The target is the tRNA (adenine(58)-N(1))-methyltransferase TrmI.

Target sequence: MRTIQKVLVHTKTGKRFLVKSIEDDFHTSFGTISCADMKSDKEMVESSKKEKFIVLEPSFVDLLAEMQRGPQVITAKDIGWIIAKTGVNGMSRVVDAGGGSGALCFSLANICKEVFVYEVNSEHFTILEKNKKLFGFANVTLKKESVYTGLTERDVDVVTLDLAEPWKALTSVEKALKTGGFLVVYLPNMLQVKDFIDALRGSRIRLLEMVEVLERQWKVEEKILRPEFEMLGHTGFLLLGRKM

Starting binder sequence: DDPRDIIYKMEDYVDDEIKEPIRRGGFRNDEEFERKFRKAKFLYELLKKLLKENPEEFSKSEIKRLLETFEDAIESMKFILSYFKEYERRRRR

Co-folded model of the target and the binder:
């Protein structure tokens, strides 16, 4: 069950407010929105200061925006590539190792049948637990365990690795993946990429692709239409393998 | 000034200057991030003081929401610092 019940958008500024409970009045610097109004079917409400708000049902992207995040190392462009290249769907069972704050694993959970997340770092695991509660996904299993000691899942469709030494996980990954299943590895460093590629030579996993995904933002305002001067450059290398 | 007005403006700062930029992604561990981190911690201490000094001005659910907003922002910034240090180590080998 999701913990966000409504999204309020202040019309003049576009500022969004995520409402966890509609049983109490919601207080902002733009005034108070009554719980009666939030429980209603109204699409537009007024605060105590006569400020207008649009009332929305929360979507997955509203929840993703509210979750606690670390650095945006793996981003929407990378996640989209992973989803498209692995073909995950509502029947897919996925293992994500090195879960971090959960951007990838929760995006997968929004699509897949089951997601198993391995994260050994206590601080990251606590954040994953908090974010899991935010989304309310019943199909996510968090495991405070090292993927290097083994995976208990079998016949999984996809394994994603965001680890310092993914080559050390290859034996475990082979056992967990179904034949024809995909391995995705995210690495920031070309030397790590080389070590991983070298390790694949002794495995049933064939490298299919290695890419970097680049995204150029544009500034779109009433009288401005241009690329942003700053661009988030290299976020990491994505490697796609398939168990054969 | 009115403690409610002060607190909600502090909440706006955390939302707009910390949480929203984090949500959009693309951040650096630099002087601007460090200044925002220090300000967030200062505003959190100020929030706690104002809530303690004005116990009848705020409902329990409102107090919980306000504290969570600031605590979440600070935890996110701590996580970013930790993750950035780990990310740099992984790049360098």
């Amino acid at each position: 069950m999701r913990t966000i019940q409504k999204v309020l958008v202040h019309t003049k500024t576009g500022k969004r407010f995520l409402v966890k409970s509609i049983e109490d009045d919601f207080h902002t610097s733009f005034g108070t929105i009554s719980c009666a109004d939030m429980k209603s079917d109204k699409e537009m409400v007024e605060s105590s200061k006569k400020e207008k708000f649009i009332v929305l049902e929360p979507s997955f992207v509203d929840l993703l925006a509210e979750m606690q995040r670390g650095p945006q190392v793996i981003t929407a462009k990378d996640i989209g590539w992973i989803i498209a290249k692995t073909g995950v769907n509502g029947m897919s069972r996925v293992v994500d190792a090195g879960g971090g704050s959960g951007a990838l694993c929760f995006s997968l959970a929004n699509i897949c049948k089951e997601v198993f997340v391995y994260e050994v770092n206590s601080e990251h695991f606590t954040i994953l637990e908090k974010n899991k509660k935010l989304f309310g996904f019943a199909n996510v299993t968090l495991k405070k365990e090292s993927v290097y000691t083994g995976l208990t899942e079998r016949d999984v469709d996809v394994v994603t690795l965001d680890l310092a030494e993914p080559w050390k996980a290859l034996t475990s990954v082979e056992k967990a993946l179904k034949t024809g299943g995909f391995l995705v590895v995210y690495l920031p460093n070309m030397l790590q990429v080389k070590d991983f590629i070298d390790a694949l030579r002794g495995s049933r996993i064939r490298l299919l692709e290695m890419v970097e995904v680049l995204e150029r933002q544009w500034k779109v305002e009433e009288k401005i239409l241009r690329p942003e001067f700053e661009m988030l450059g290299h976020t990491g290398f994505l490697l796609l393998g398939r168990k054969m | 000034d009115d403690p409610r007005d002060i607190i909600y403006k502090m909440e706006d700062y955390v939302d707009d200057e910390i949480k929203e930029p984090i949500r959009r992604g693309g951040f650096r561990n630099d002087e601007e991030f460090e200044r925002k981190f220090r300000k967030a911690k200062f505003l959190y201490e100020l929030l706690k003081k104002l809530l303690k000094e004005n116990p009848e001005e705020f409902s329990k659910s409102e107090i919980k929401r306000l504290l969570e907003t600031f605590e979440d922002a600070i935890e996110s910034m701590k996580f970013i610092l930790s993750y950035f240090k780990e990310y740099e180590r992984r790049r360098r080998r």

All structures and outcomes described here are computed predictions, and none has been measured in the laboratory.

## Candidate 1

With R28L, E62Y, E75A and Y83W, the binder is predicted to bind worse than the reference (the best design so far, here the starting one). In helix 3, Ala75 cannot keep the hydrogen bond to target Gln68 or the salt bridge to target Lys130. Trp83 hydrogen-bonds to the backbone of target Pro71 and trades Val73 for His124. Tyr62 still lies against target His27, although binder Arg4 loses its hydrogen bond there. Loop position 28 stays off the interface. No single edit can be blamed.

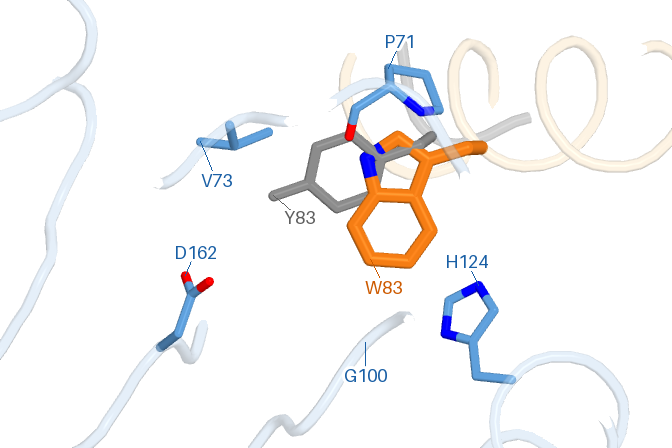
Y83W near target Pro71, Val73 and His124, with the old side chain gray, the new one orange and target residues blue. Throughout, dashed lines are the polar contacts of just the one model drawn; the text goes by what most predictions agree on, which may be fewer bonds.

## Candidate 2

G26A, R35K, E75Q and R91E together give far worse predicted binding, with no reliable placement on the target. In the reference, binder Gly26 and Arg35 make no lasting contact, Glu75 engages target Gln68 and Lys130, and Arg91 has a backbone hydrogen bond with target Asn189. Glutamine would forfeit the salt bridge and alanine could restrict the loop, but these effects cannot be separated.

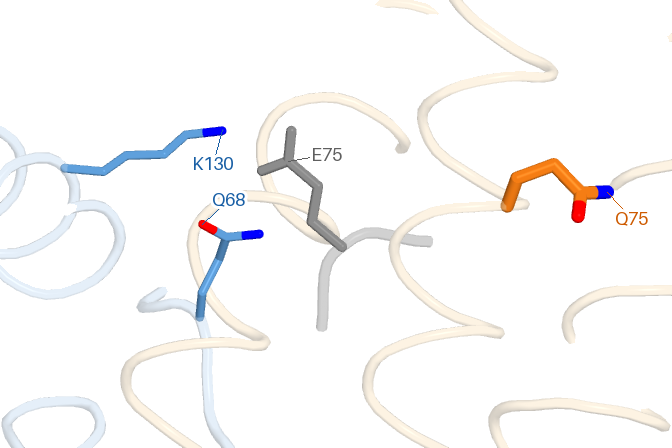
E75Q, laid onto the reference pose, with target Gln68 and Lys130.

## Candidate 3

F79L is predicted to bind better and becomes the reference. Phe79, in helix 3, rests against target Gly70, Ser101, His124 and Ile127. Leucine keeps Gly70 and Ile127 and meets Glu123 in place of the others. The gain comes even though binder Glu75 loses its salt bridge to target Lys130, suggesting that a smaller, aliphatic side chain fits this patch more comfortably than a ring.

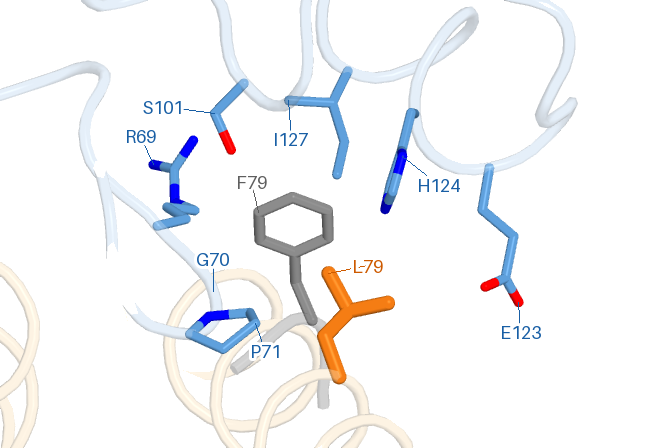
F79L among target Gly70, Ser101, Glu123, His124 and Ile127.

## Candidate 4

D12K makes predicted binding far worse, and the complex can no longer be modelled with confidence. Asp12, in helix 1, forms a salt bridge with target Lys15 and a hydrogen bond with target Ser29. Reversing its charge probably turns the attraction to Lys15 into repulsion.

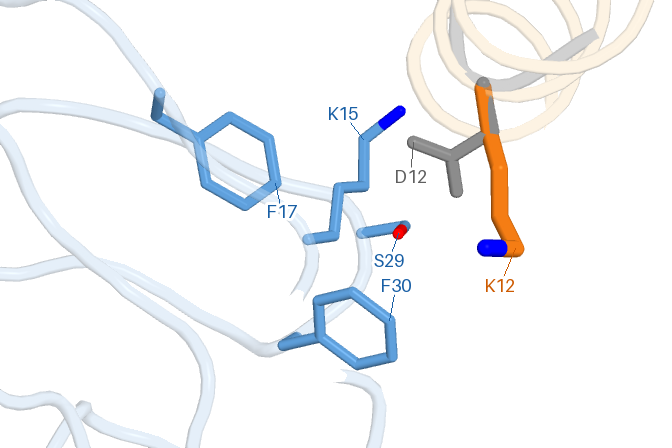
D12K, superposed on the reference pose, near target Lys15, Phe17 and Ser29.

## Candidate 5

The combination of D5E, E11D, D16N and F27M is predicted to bind far worse, leaving the binder's position uncertain. In the reference, Asp5 and Asp16 of helix 1 pair with target Lys49 and Lys15, respectively. Glu11 only grazes target His27, and binder Phe27 has no regular partner. Neutralizing Asp16 and lengthening Asp5 could each disturb a charge pair, although neither is isolated here.

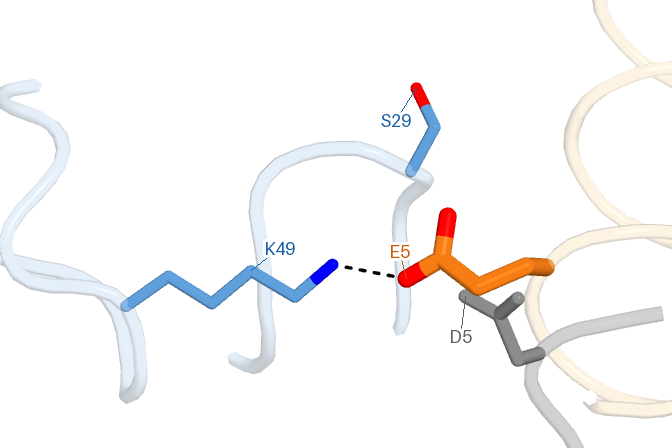
D5E with target Ser29 and Lys49.

## Candidate 6

E75L leaves predicted binding essentially unchanged and is not kept. In the current reference, Glu75 has no persistent target contact, so there is apparently little to lose, and leucine only brushes target Gln68 and Ile127. Binder Arg4 also lets go of target His27, at no evident net cost.

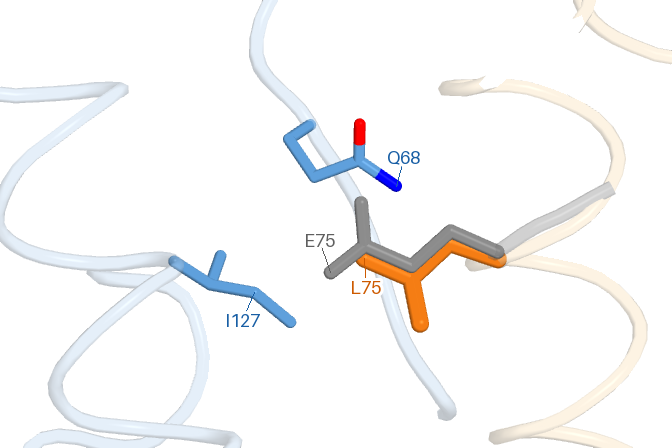
E75L beside target Gln68 and Ile127.

## Candidate 7

Y8I is predicted to bind worse. Like tyrosine, isoleucine at this helix 1 position contacts target His27, Thr28 and Ser29, but the binder settles differently. Its Asp5 separates from target Lys49, and its Glu62 and Arg65 lose contacts with target His27, while binder Lys19 gains a salt bridge to target Glu66. The longer, flat tyrosine may hold the helix where the surrounding interactions can form.

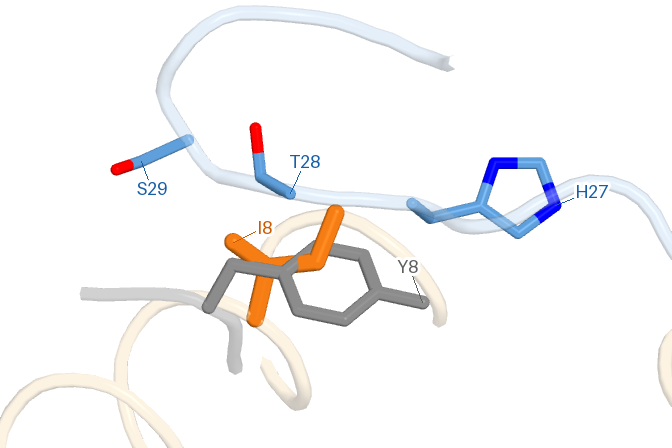
Y8I against target His27, Thr28 and Ser29.

## Candidate 8

For R23K, the prediction is about the same as for the reference, which stays in place. Either side chain, at the end of helix 1, leans on target Ala65 and brings a positive charge close to target Arg16. Binder Asp15 gains some packing with target Lys15, but the edit changes little of the local chemistry.

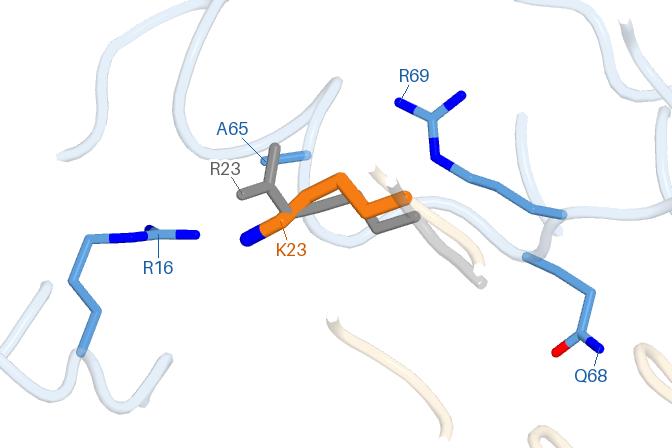
R23K near target Arg16, Ala65 and Arg69.

## Candidate 9

Predicted binding is worse with D16T. The short, neutral threonine gives up the salt bridge from helix 1 to target Lys15 and finds no replacement. Binder Asp12 and Asp15 also pair with this lysine, yet they apparently do not make Asp16 redundant.

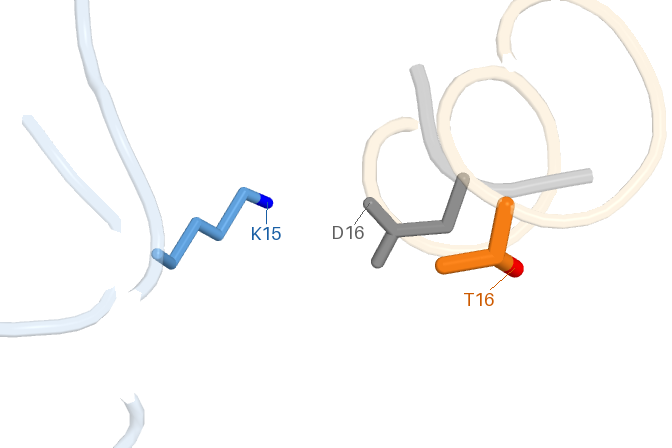
D16T opposite target Lys15.

## Candidate 10

A binder carrying D15P, R24P, F27L and I80L is predicted to bind far worse, and no dependable binding mode emerges. In the reference, Asp15 pairs with target Lys15, Arg24 skims target Leu232, Phe27 lacks a stable contact, and Ile80 sits on target Gly70 and Pro71. Both prolines fall in helix 1, where they cannot donate backbone hydrogen bonds. Helix distortion and the lost charge are plausible causes, so the leucines cannot be judged.

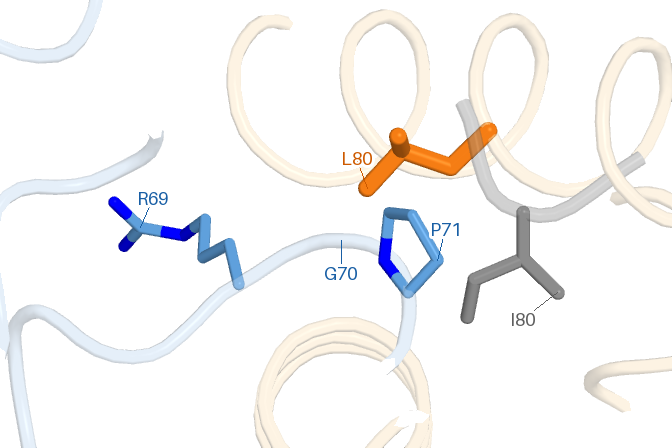
I80L, overlaid on the reference pose, with target Arg69, Gly70 and Pro71.

## Candidate 11

R65Y is expected to bind worse. Arg65, in helix 3, both lies against target Phe26 and hydrogen-bonds to the backbone of target His27, whereas tyrosine keeps only the packing. The binder moves, its Ser61 losing target Asp24 and its Arg4 losing packing with His27. New contacts from binder Tyr87 and Arg90 to target Pro188 and Ala164 do not compensate. Arginine probably suits the site by combining a long aliphatic stem with a hydrogen-bonding tip.

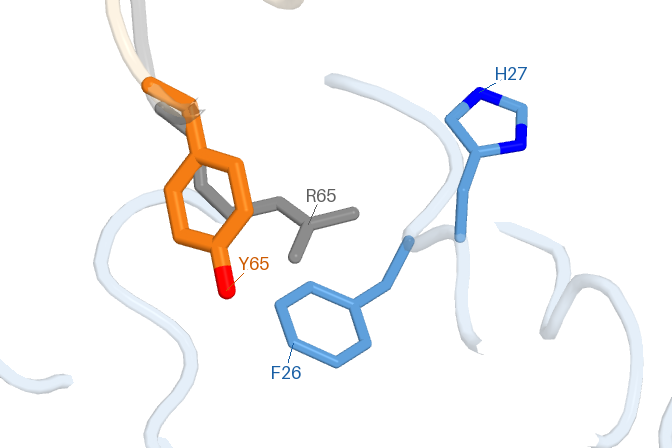
R65Y beside target Phe26 and His27.

## Candidate 12

With E68Y, the binder is predicted to bind far worse. Glu68, in helix 3, forms a salt bridge with target Lys20, which the bulky, uncharged tyrosine hardly reaches. The binder again changes position, with Arg4 losing packing against target His27 and Tyr87 meeting target Pro188. The charge pair appears to be an important anchor.

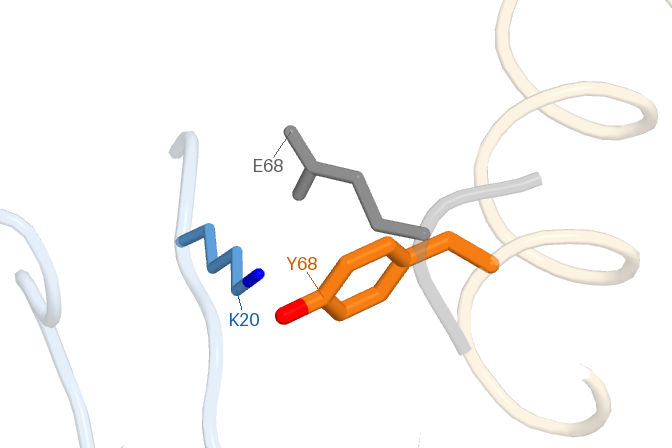
E68Y next to target Lys20.

## Candidate 13

G25Q is predicted to bind better and is carried forward as the reference. Gly25, in the loop after helix 1, makes only glancing contact with target Leu232. Glutamine hydrogen-bonds to the backbone of target Val73, plausibly fastening the loop to the target. Elsewhere, binder Glu75 recovers its bonds to target Gln68 and Lys130, Asp15 adds packing with target Lys15, and Ile80 loses target Gly70.

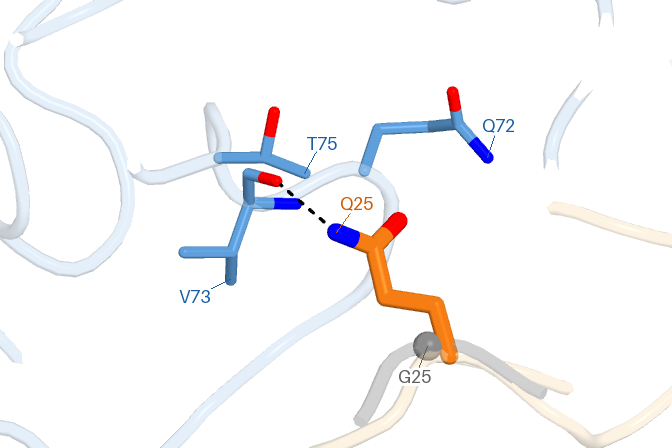
G25Q near target Gln72, Val73 and Thr75.

## Candidate 14

On this reference, E75L is predicted to bind worse. Leucine makes nonpolar contact with target Ile127 but gives up the hydrogen bond to Gln68 and the salt bridge to Lys130. The contrast with candidate 6 suggests that the cost of replacing Glu75 depends on whether it is engaged in the first place.

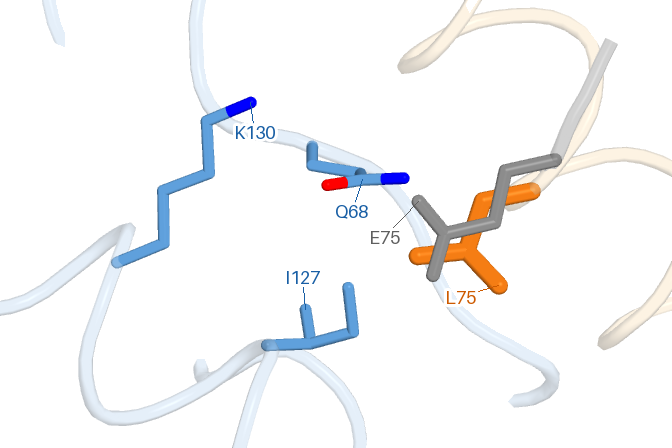
E75L with target Gln68, Ile127 and Lys130.

## Candidate 15

S82K has no clear effect on predicted binding and is set aside. Ser82, in helix 3, has no consistent partner, whereas the longer lysine forms a salt bridge with target Glu123. Binder Ile80 also regains target Gly70. However, binder Glu75 leaves target Gln68 and Lys130 and ends up near the like-charged Glu123, which may cancel the gains.

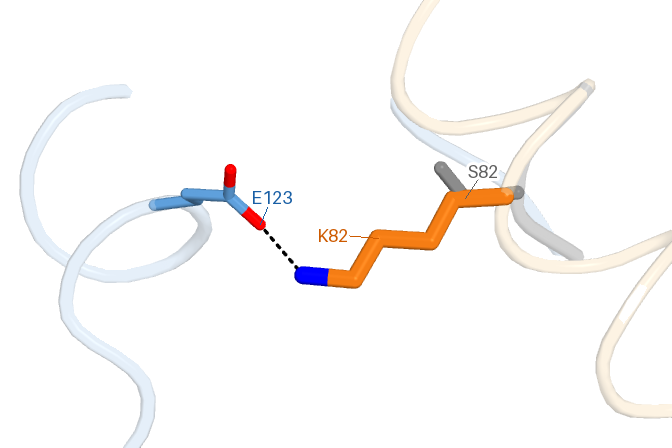
S82K facing target Glu123.

## Candidate 16

E75D is predicted to bind about as well as the reference, which is retained. The shorter aspartate keeps only marginal contact with target Gln68 and Lys130. Lost bonds alone therefore do not explain candidate 14. A negative charge near Lys130 may be sufficient in this background.

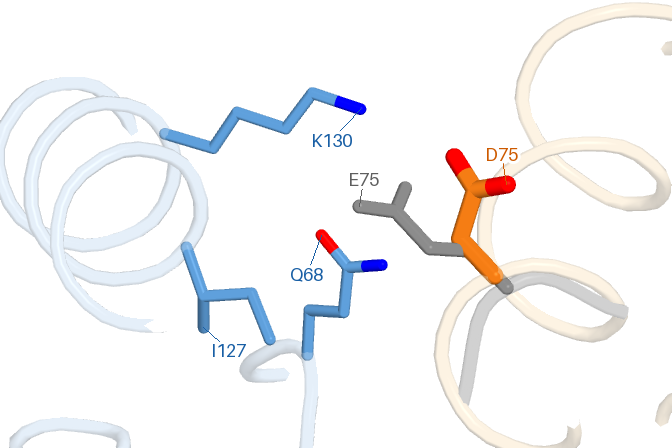
E75D near target Gln68, Ile127 and Lys130.

## Candidate 17

Together, F27Y, S61T, E75L and S82K are predicted to bind better, and all are adopted into the reference. In the loop, Tyr27 lightly contacts target Pro71 and Gln72, where phenylalanine had no lasting contact. Thr61 preserves serine's hydrogen bond to target Asp24, and Lys82 pairs with target Glu123. Leu75 gives up glutamate's bonds and just grazes target Gln68, which now hydrogen-bonds to binder Ser76.

Neither E75L nor S82K helps alone. Removing Glu75 may relieve the repulsion seen in candidate 15 and let the Lys82 salt bridge pay off, but F27Y and S61T could also contribute.

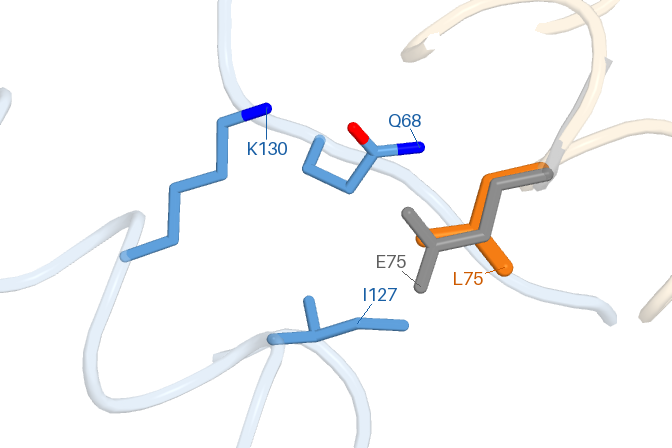
E75L in the vicinity of target Gln68, Ile127 and Lys130.

## Candidate 18

Y8F, R23E, R65E and D72E jointly make predicted binding far worse. Phe8 retains target His27, Thr28 and Ser29, and Glu23 retains target Ala65 and Arg69. Glu72 keeps aspartate's contacts with target Gln68 and Lys130, adding packing against the latter. Glu65, however, loses target Phe26 and the His27 backbone and only brushes Lys20.

Binder Glu62 gains a hydrogen bond to target His27, but Thr61 loses target Asp24, Leu79 loses target Ile127, and Asp15 loses packing with target Lys15. R65E is the likeliest cause, in line with candidate 11, although it is not isolated.

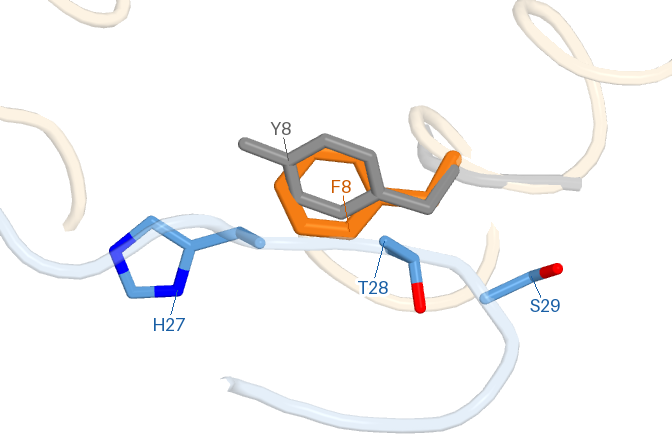
Y8F alongside target His27, Thr28 and Ser29.

## Final design and target preferences

Candidate 17 is the best design overall and is predicted to bind far better than the start, with a confidently modelled interface. It carries G25Q, F27Y, S61T, E75L, F79L and S82K.

Final binder sequence: DDPRDIIYKMEDYVDDEIKEPIRRQGYRNDEEFERKFRKAKFLYELLKKLLKENPEEFSKTEIKRLLETFEDAILSMKLILKYFKEYERRRRR

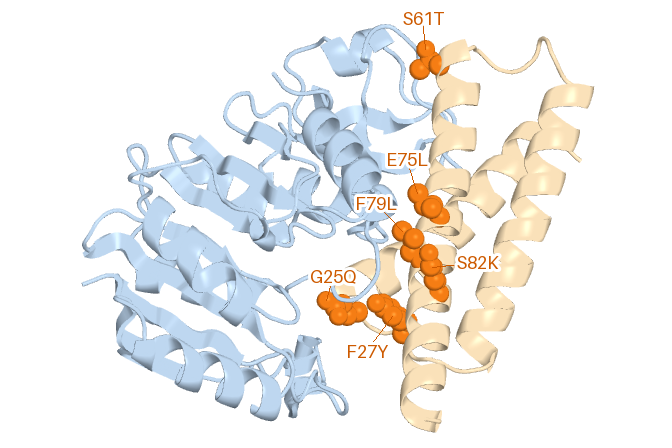
The final complex, with the target pale blue, the binder pale orange and side chains that differ from the start as orange spheres.

The predictions favor acidic side chains facing the target's lysines. Single edits support binder Asp12 and Asp16 at Lys15, and Glu68 at Lys20. Asp5, Asp15 and Asp72 also pair with target Lys49, Lys15 and Lys130, respectively, but are never changed alone. Along target Phe26 to Ser29, the preference is for binder Tyr8 and Arg65, which supply a broad ring and a long hydrogen-bond donor.

Near target Gly70 and Ile127, leucine is favored over phenylalanine at binder position 79. At position 25, a polar side chain that reaches the target's Val73 backbone is favored over glycine. Lys82 opposite target Glu123 is favorable only in the combination that also includes Leu75, Tyr27 and Thr61.

The predictions argue against reversing or removing the anchoring negative charges, replacing Tyr8 with isoleucine, trading Arg65 or Glu68 for tyrosine and, less directly, placing proline in helix 1.